# Minibinder mutants against phosphoribosyl-ATP pyrophosphatase

The target is phosphoribosyl-ATP pyrophosphatase from Pseudomonadota.

Target sequence: MSKNQLTLEELFALIQDKIARKEKNSYSYELAKEGVEKISRKIGEEALEVIIATFINDKKSSKKTRSDLIGEVCDLFYHSLVLLASQKIELSEIFLEFEKRNKKKK

Starting binder: QNAIKPSAIAEAKSIVKDYGKAHDNLMERLAVKAALEDGSKPEVFKVMNDDDRKEHAQIYRDHEAKVIAALKAGQ

The two are predicted to dock like this:
């Protein structure tokens, strides 16, 4: 039976809502409140963690190394979404840019 | 093919922590610079000159290189 999967669009909306409502004990809100310095640090760290997980999984893949790689990619996506929300950039602006680039590939 | 040595993975993860500290040290230096202009909540990235931007990028590249080197040495 298929399950409802959380989409990136739905995750982004949740992040925006937590920031807008100043939700107590929300990691998204607290990170956005700390500002771009902390968010940019997390982006760099998660990028390095993705690199580590990629090397591990590429050298000798297993169910665990695959799961770890997926987790690090998820972390990078998540922090990128917090960055966008903190800068008041809508996710649709990102998809328009992707579509523009795709049209130029002809 | 053998898995990457656990000691190399641990070293790579330690380098990630070093990156975070180096990043924070730069941000603290820039926060002092920005506070002289913008008050108690300065926009650090707006006060970065070209040398600061190069340093910010270099911190990432230096730690990326160290992470990759540690992982390759542990193969």
């Amino acid at each position: 039976m298929s399950k409802n999967q959380l989409t990136l669009e739905e995750l982004f909306a949740l992040i925006q809502d937590k920031i807008a409502r100043k939700e107590k004990n929300s990691y998204s809100y607290e990170l956005a409140k700390e500002g771009v310095e902390k968010i940019s640090r997390k982006i760099g760290e998660e990028a390095l963690e993705v690199i580590i997980a990629t090397f591990i999984n590429d050298k000798k893949s297993s169910k665990k190394t695959r799961s770890d790689l997926i987790g690090e990619v998820c972390d990078l996506f998540y922090h990128s979404l917090v960055l966008l929300a903190s800068q008041k950039i809508e996710l649709s602006e990102i998809f328009l840019e992707f579509e523009k680039r795709n049209k130029k590939k002809k | 093919q053998n898995a990457i040595k656990p000691s190399a993975i641990a070293e790579a993860k330690s380098i990630v922590k070093d990156y975070g500290k180096a990043h924070d040290n730069l941000m603290e230096r820039l926060a002092v610079k920005a506070a002289l202009e913008d008050g108690s909540k300065p926009e650090v990235f707006k006060v970065m000159n070209d040398d600061d931007r190069k340093e910010h990028a270099q911190i990432y590249r230096d730690h990326e290189a160290k992470v990759i080197a540690a992982l390759k040495a542990g193969q």

All structures and binding outcomes here are computational predictions, not experimental measurements.

## D24E+F45L+I68F

In the starting binder, Asp24 forms a salt bridge with target Arg41, loop residue Phe45 rests against target Val36 and Glu37, and Ile68 in helix 2 meets target Phe55. Our model estimates that D24E+F45L+I68F greatly diminishes binding.

The mutant cannot be placed reliably on the target, so contacts cannot explain the loss. The starting binder remains the working design.

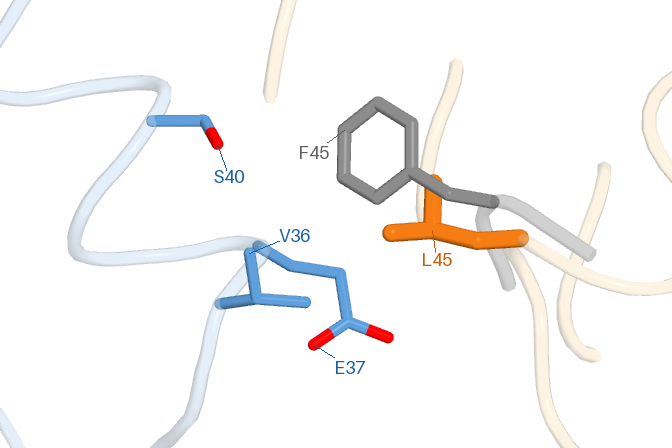
F45L beside target Val36, Glu37 and Ser40, with the old side chain gray, the new one orange and target residues blue. Dashes in these pictures mark polar contacts in a single prediction; the text goes by what most predictions agree on, which may be fewer bonds.

## E64K

Binder Glu64, in helix 2, lies against target Leu48 and Ile51. The E64K mutant is predicted to bind more strongly.

Lys64 touches the same two residues, so the contacts leave the gain unexplained, though lysine's longer hydrocarbon stem may suit this nonpolar patch. E64K joins the working design.

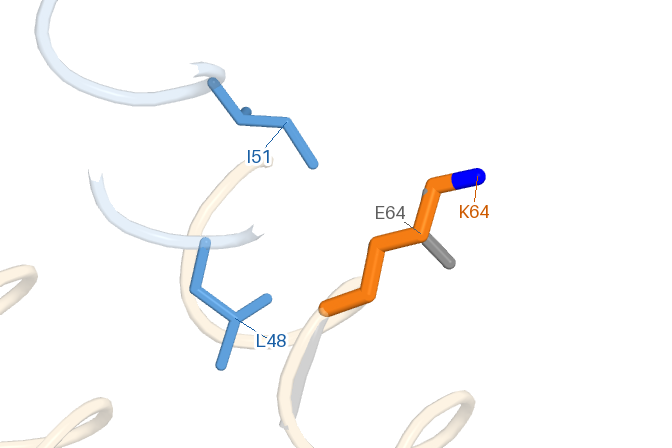
E64K with target Leu48 and Ile51.

## A3E+Y19W+H23Y

Binder loop residue Ala3 touches target Lys60. In helix 1, Tyr19 covers target Gly44, Glu45 and Leu48, while His23 hydrogen-bonds to target Ser40 and leans on Arg41. Model output for A3E+Y19W+H23Y: improved binding to the target.

Glu3 stays against target Lys60. Trp19 keeps the tyrosine's contacts and also reaches target Arg41, and Tyr23 hydrogen-bonds to the backbone of target Glu37. New hydrogen bonds link the binder's Gly20 backbone to target Arg41, and binder Tyr60 to the target's Gly44 backbone. The larger indole plausibly fills the space over that glycine better, but no single change can be credited. All three are carried forward.

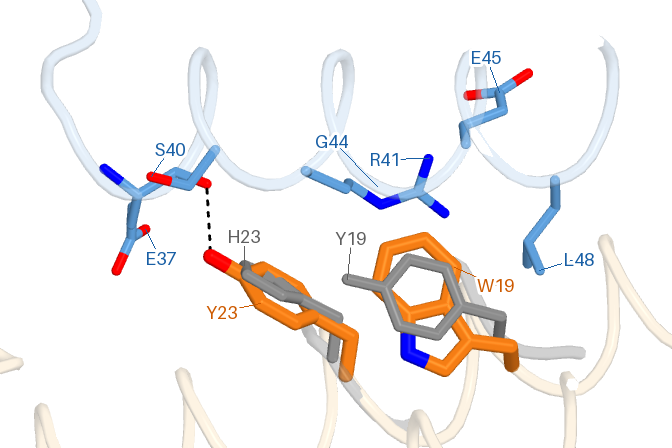
Y19W and H23Y with target Glu37, Ser40, Arg41, Gly44, Glu45 and Leu48.

## K13R+A31R+Y60F

Binder Lys13 forms a salt bridge with target Glu49, and Ala31, also in helix 1, has no stable contact. Tyr60 in helix 2 sits over target Gly44 and Leu48, bonding to the glycine's backbone. The predicted grip of K13R+A31R+Y60F neither tightens nor loosens appreciably.

Arg13 loses the salt bridge, while Arg31 makes one with target Glu37. Phe60 keeps the packing without the hydrogen bond. The effects may be small or may cancel, and the working design stays as it is.

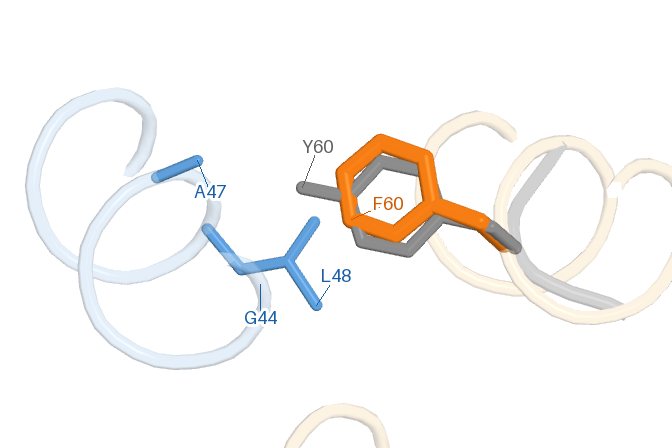
Y60F with target Gly44, Ala47 and Leu48.

## E3Q+D24N+L71F

Binder Glu3 touches target Lys60, Asp24 pairs with target Arg41, and Leu71 in helix 2 contacts target Ile52 and Phe55. E3Q+D24N+L71F is expected to weaken binding sharply.

Gln3 and Phe71 keep the same partners, but Asn24 offers target Arg41 only a hydrogen bond, and the bond from binder Gly20 disappears. Removing two negative charges beside basic target residues is a likely cost, and the bulkier Phe71 may contribute. None of the changes is kept.

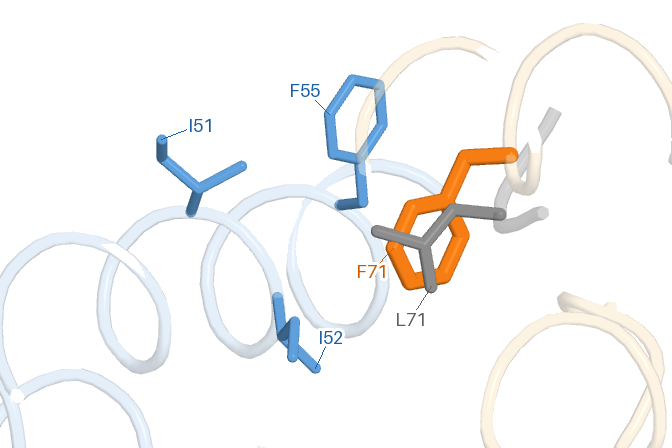
L71F with target Ile51, Ile52 and Phe55.

## N2D+A12E+D24R

Binder Asn2 grazes target Lys59 and Lys60, Ala12 in helix 1 sits against target Ile52, and Asp24 pairs with target Arg41. Our model estimates that N2D+A12E+D24R severely diminishes binding.

No dependable bound structure emerges. Arg24 would probably repel target Arg41, and Glu12 would press a charge against a nonpolar side chain. The mutant is set aside.

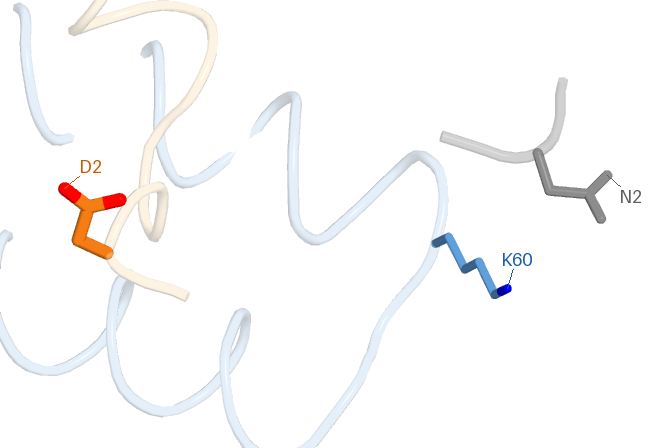
N2D near target Lys60, with the mutant overlaid on the working design's pose.

## I4E+Y23I+E43I

Binder loop residue Ile4 nestles against target Phe55, Ile56 and Lys59. Tyr23 engages target Glu37 and Arg41, while binder Glu43, in a loop, has no lasting partner. The I4E+Y23I+E43I mutant is predicted to bind far less strongly.

Its placement is too uncertain to assign contacts. Glutamate may fit poorly in a largely hydrophobic patch, and isoleucine cannot make the tyrosine's side-chain hydrogen bond. The working design is unchanged.

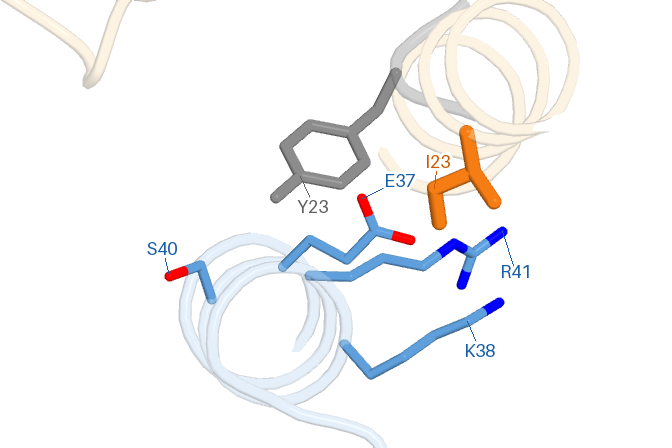
Y23I near target Glu37, Lys38, Ser40 and Arg41, with the mutant overlaid on the working design's pose.

## W19F+I68V+A69R

Binder Trp19 spans target Arg41, Gly44, Glu45 and Leu48. In helix 2, Ile68 now only brushes target Ile51 and Phe55, and Ala69 makes no regular contact. Model output for W19F+I68V+A69R: greatly impaired binding.

Val68 touches target Phe55 and Arg69 finds no partner. Phe19 falls short of target Arg41, and binder Tyr23 and Tyr60 lose their hydrogen bonds to the target backbone. The smaller ring may unsettle the neighboring aromatics, although its effect is not isolated. The changes are dropped.

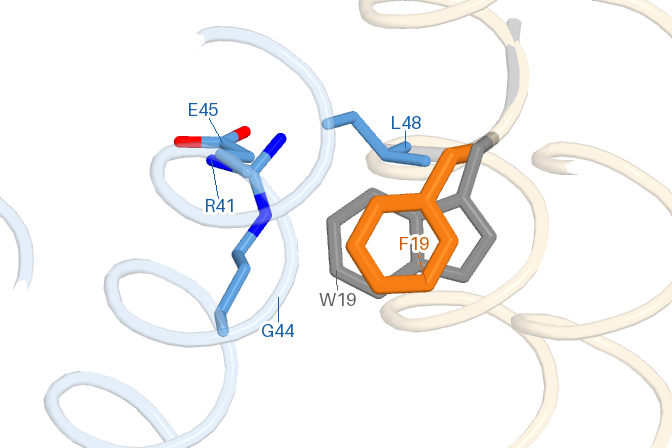
W19F with target Arg41, Gly44, Glu45 and Leu48.

## A31R

Binder Ala31, in helix 1, has no persistent contact with the target. The modelled grip of the A31R mutant stays about the same.

Arg31 again forms a salt bridge with target Glu37. Such a pair may barely repay the cost of shedding water and ordering a flexible side chain. The working design keeps Ala31.

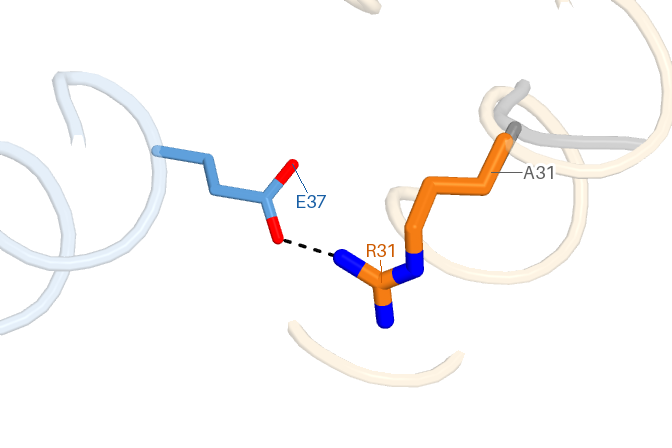
A31R with target Glu37.

## E3D

Glu3, in the binder's N-terminal loop, rests against target Lys60. E3D is expected to weaken binding.

Asp3 still touches that lysine, so the contacts offer no clear reason. The shorter side chain may position its charge less well. Glu3 stays.

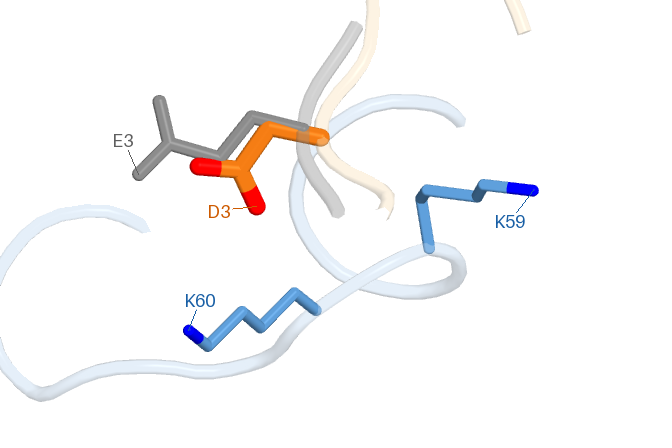
E3D with target Lys59 and Lys60.

## N2Q+I4L+Y60T

Binder Asn2 skims target Lys59 and Lys60, Ile4 contacts target Phe55, Ile56 and Lys59, and Tyr60 covers target Gly44 and Leu48. Our model estimates that N2Q+I4L+Y60T greatly diminishes binding.

Gln2 and Leu4 retain the old contacts. Thr60 no longer engages the target, and binder Lys64 slips off target Leu48. Loss of the ring at position 60 is the likeliest cause, since the mutant with phenylalanine there holds up. Nothing is carried forward.

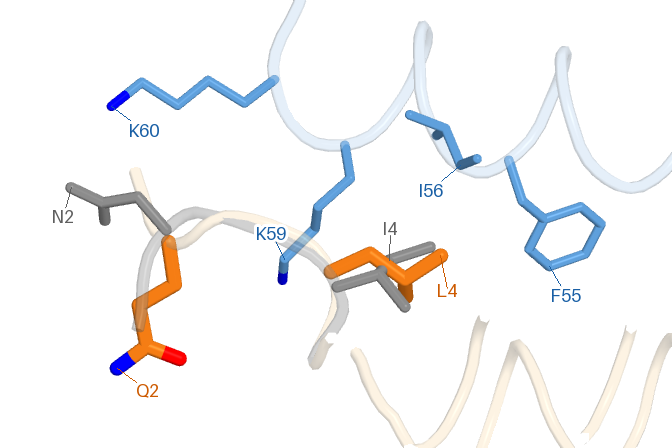
I4L and N2Q with target Phe55, Ile56, Lys59 and Lys60.

## E43D+Y60D+L71I

Binder Glu43 has no stable partner, Tyr60 lies over target Gly44 and Leu48, and Leu71 meets target Ile52 and Phe55. The E43D+Y60D+L71I mutant is predicted to bind much less strongly.

Neither new aspartate holds a target contact, and Ile71 keeps target Phe55 but loses Ile52. Binder Lys64 again leaves target Leu48, which suggests that a ring at position 60 supports nearby packing. The working design stands.

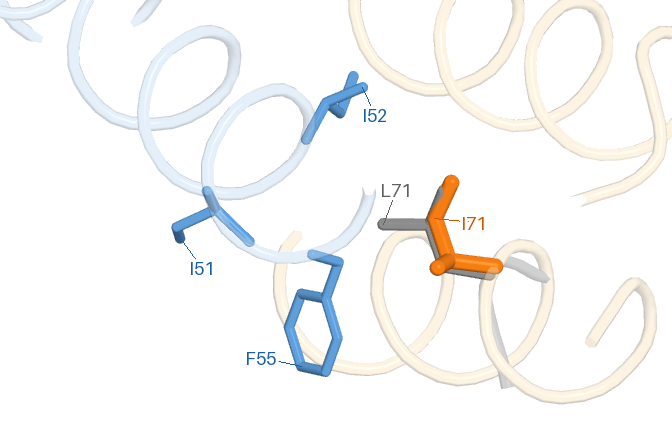
L71I with target Ile51, Ile52 and Phe55.

## K21D+A31R+K72E

In binder helix 1, Lys21 grazes target Arg41 and Ala31 lacks a partner. Lys72 in helix 2 lightly touches target Phe55. Model output for K21D+A31R+K72E: improved binding to the target.

Asp21 and Glu72 remain marginal contacts, and Arg31 pairs with target Glu37. Because A31R alone makes little difference, the gain probably involves one or both charge reversals, perhaps through longer-range attraction to target Arg41 and Lys59. All three changes enter the working design.

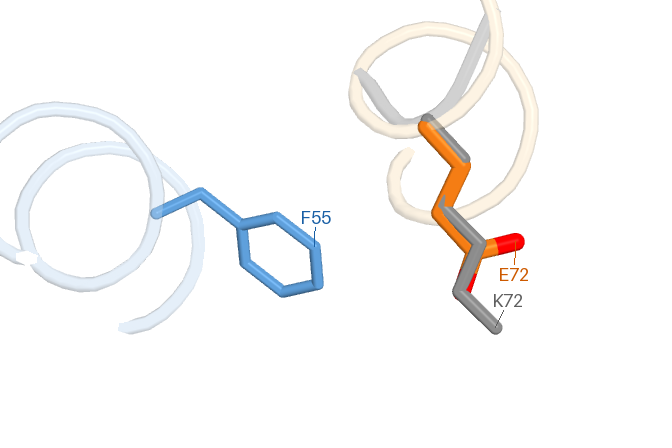
K72E with target Phe55.

## D24Q

Binder Asp24, in helix 1, lies against target Arg41 and forms a salt bridge with it. The predicted grip of the D24Q mutant loosens.

Gln24 still touches the arginine, but a hydrogen bond replaces the salt bridge, and binder Gly20 loses its backbone bond to the same residue. This single change suggests that a short, negatively charged side chain holds the arginine in place. Asp24 is retained.

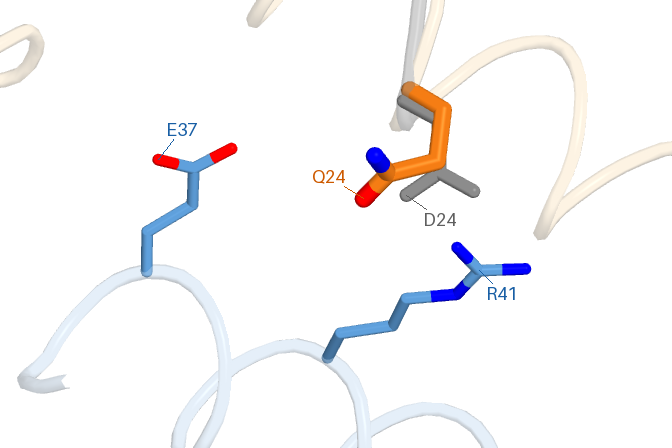
D24Q with target Glu37 and Arg41.

## K13R+K41E+H56L

Binder Lys13 pairs with target Glu49, while the binder's Lys41 (loop) and His56 (helix 2) make no lasting contact. K13R+K41E+H56L is expected to leave binding roughly as is.

Arg13 only brushes target Glu49, Ile52 and Ile56, and the other two positions remain uninvolved. The salt bridge from position 13 therefore seems dispensable, at least while the positive charge remains. The changes are not adopted.

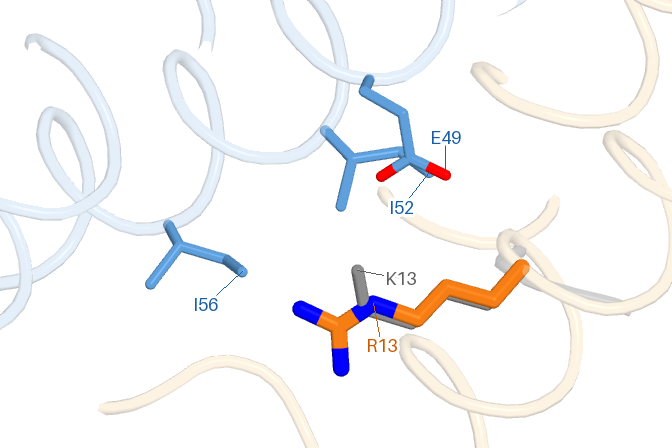
K13R with target Glu49, Ile52 and Ile56.

## A12T+K13E+Y23L

Along binder helix 1, Ala12 touches target Ile52, Lys13 pairs with target Glu49, and Tyr23 engages the target's Glu37 backbone and Arg41. Our model estimates that A12T+K13E+Y23L sharply diminishes binding.

Thr12 keeps its contact, but Glu13 disengages, possibly repelled by target Glu49. Leu23 still touches target Arg41 but loses the hydrogen bond, and binder Asp24 no longer packs against that arginine. The charge reversal and the lost tyrosine could both matter. The mutant is discarded.

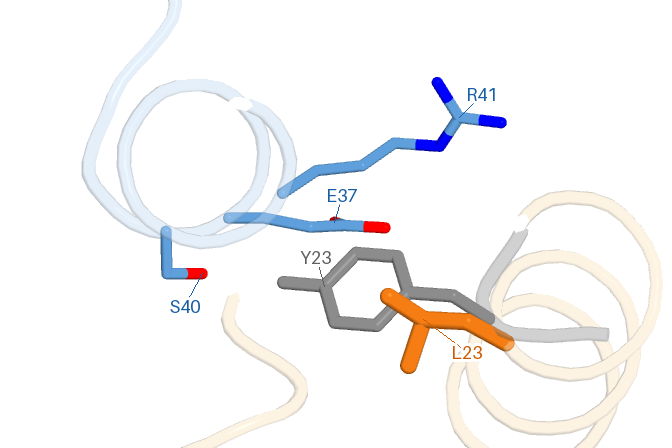
Y23L with target Glu37, Ser40 and Arg41.

## I4Y+V16A+D21N

Binder Ile4 contacts target Phe55, Ile56 and Lys59. In helix 1, Val16 meets target Leu48 and Asp21 skims target Arg41. The I4Y+V16A+D21N mutant is predicted to bind far less strongly.

All three positions keep their partners, and binder Gln75 gains a hydrogen bond to target Lys59. However, binder Val44 loses target Glu37 and binder Leu71 loses target Ile52. A bulkier residue at 4 and a smaller one at 16 may shift how the binder sits, though the cause is unclear. The working design is retained.

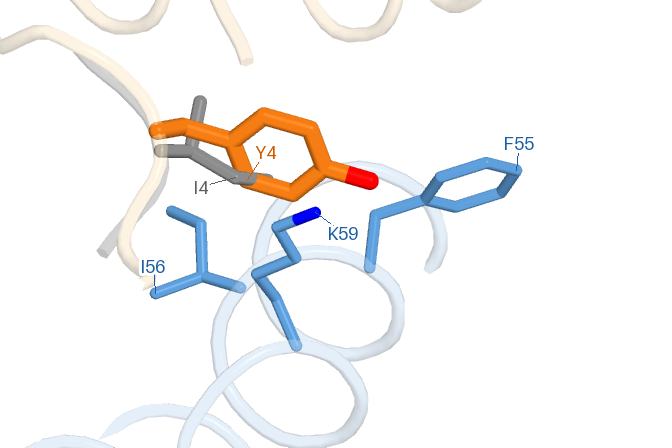
I4Y with target Phe55, Ile56 and Lys59.

## A3E+Y19W+K21D+H23Y+A31R+E64K+K72E

The best design overall carries these seven changes and is predicted to bind far better than the starting binder.

Final sequence: QNEIKPSAIAEAKSIVKDWGDAYDNLMERLRVKAALEDGSKPEVFKVMNDDDRKEHAQIYRDHKAKVIAALEAGQ

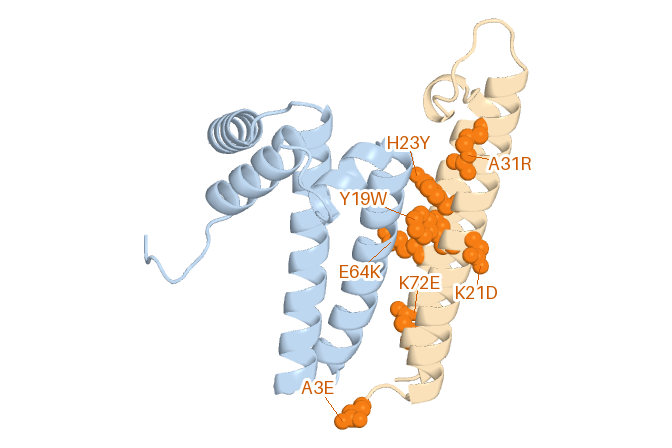
The whole final complex, with the target pale blue, the binder pale orange and side chains that differ from the start as orange spheres.

## What the target wants from a binder

The predictions favor an aromatic cluster of binder Trp19, Tyr23 and Tyr60 over the target helix from Glu37 to Leu48, with phenylalanine apparently tolerated at 60. Beside it, they favor binder Asp24 paired with target Arg41. Toward target Ile52, Phe55 and Ile56, the modelled interface rests on nonpolar binder residues: Ile4, Ile9, Ala12, Val16, Val67, Ile68 and Leu71. In the binder, lysine is preferred to glutamate at 64 and glutamate to aspartate at 3, and acidic residues at 21 or 72 may help.

The predictions argue against giving up the binder's Asp24. Less certainly, because the changes come in groups, they also disfavor a smaller ring at 19, nonaromatic residues at 23 or 60, and acidic residues at 4, 12 or 13. An extra salt bridge, such as that from binder Arg31, need not improve predicted binding on its own.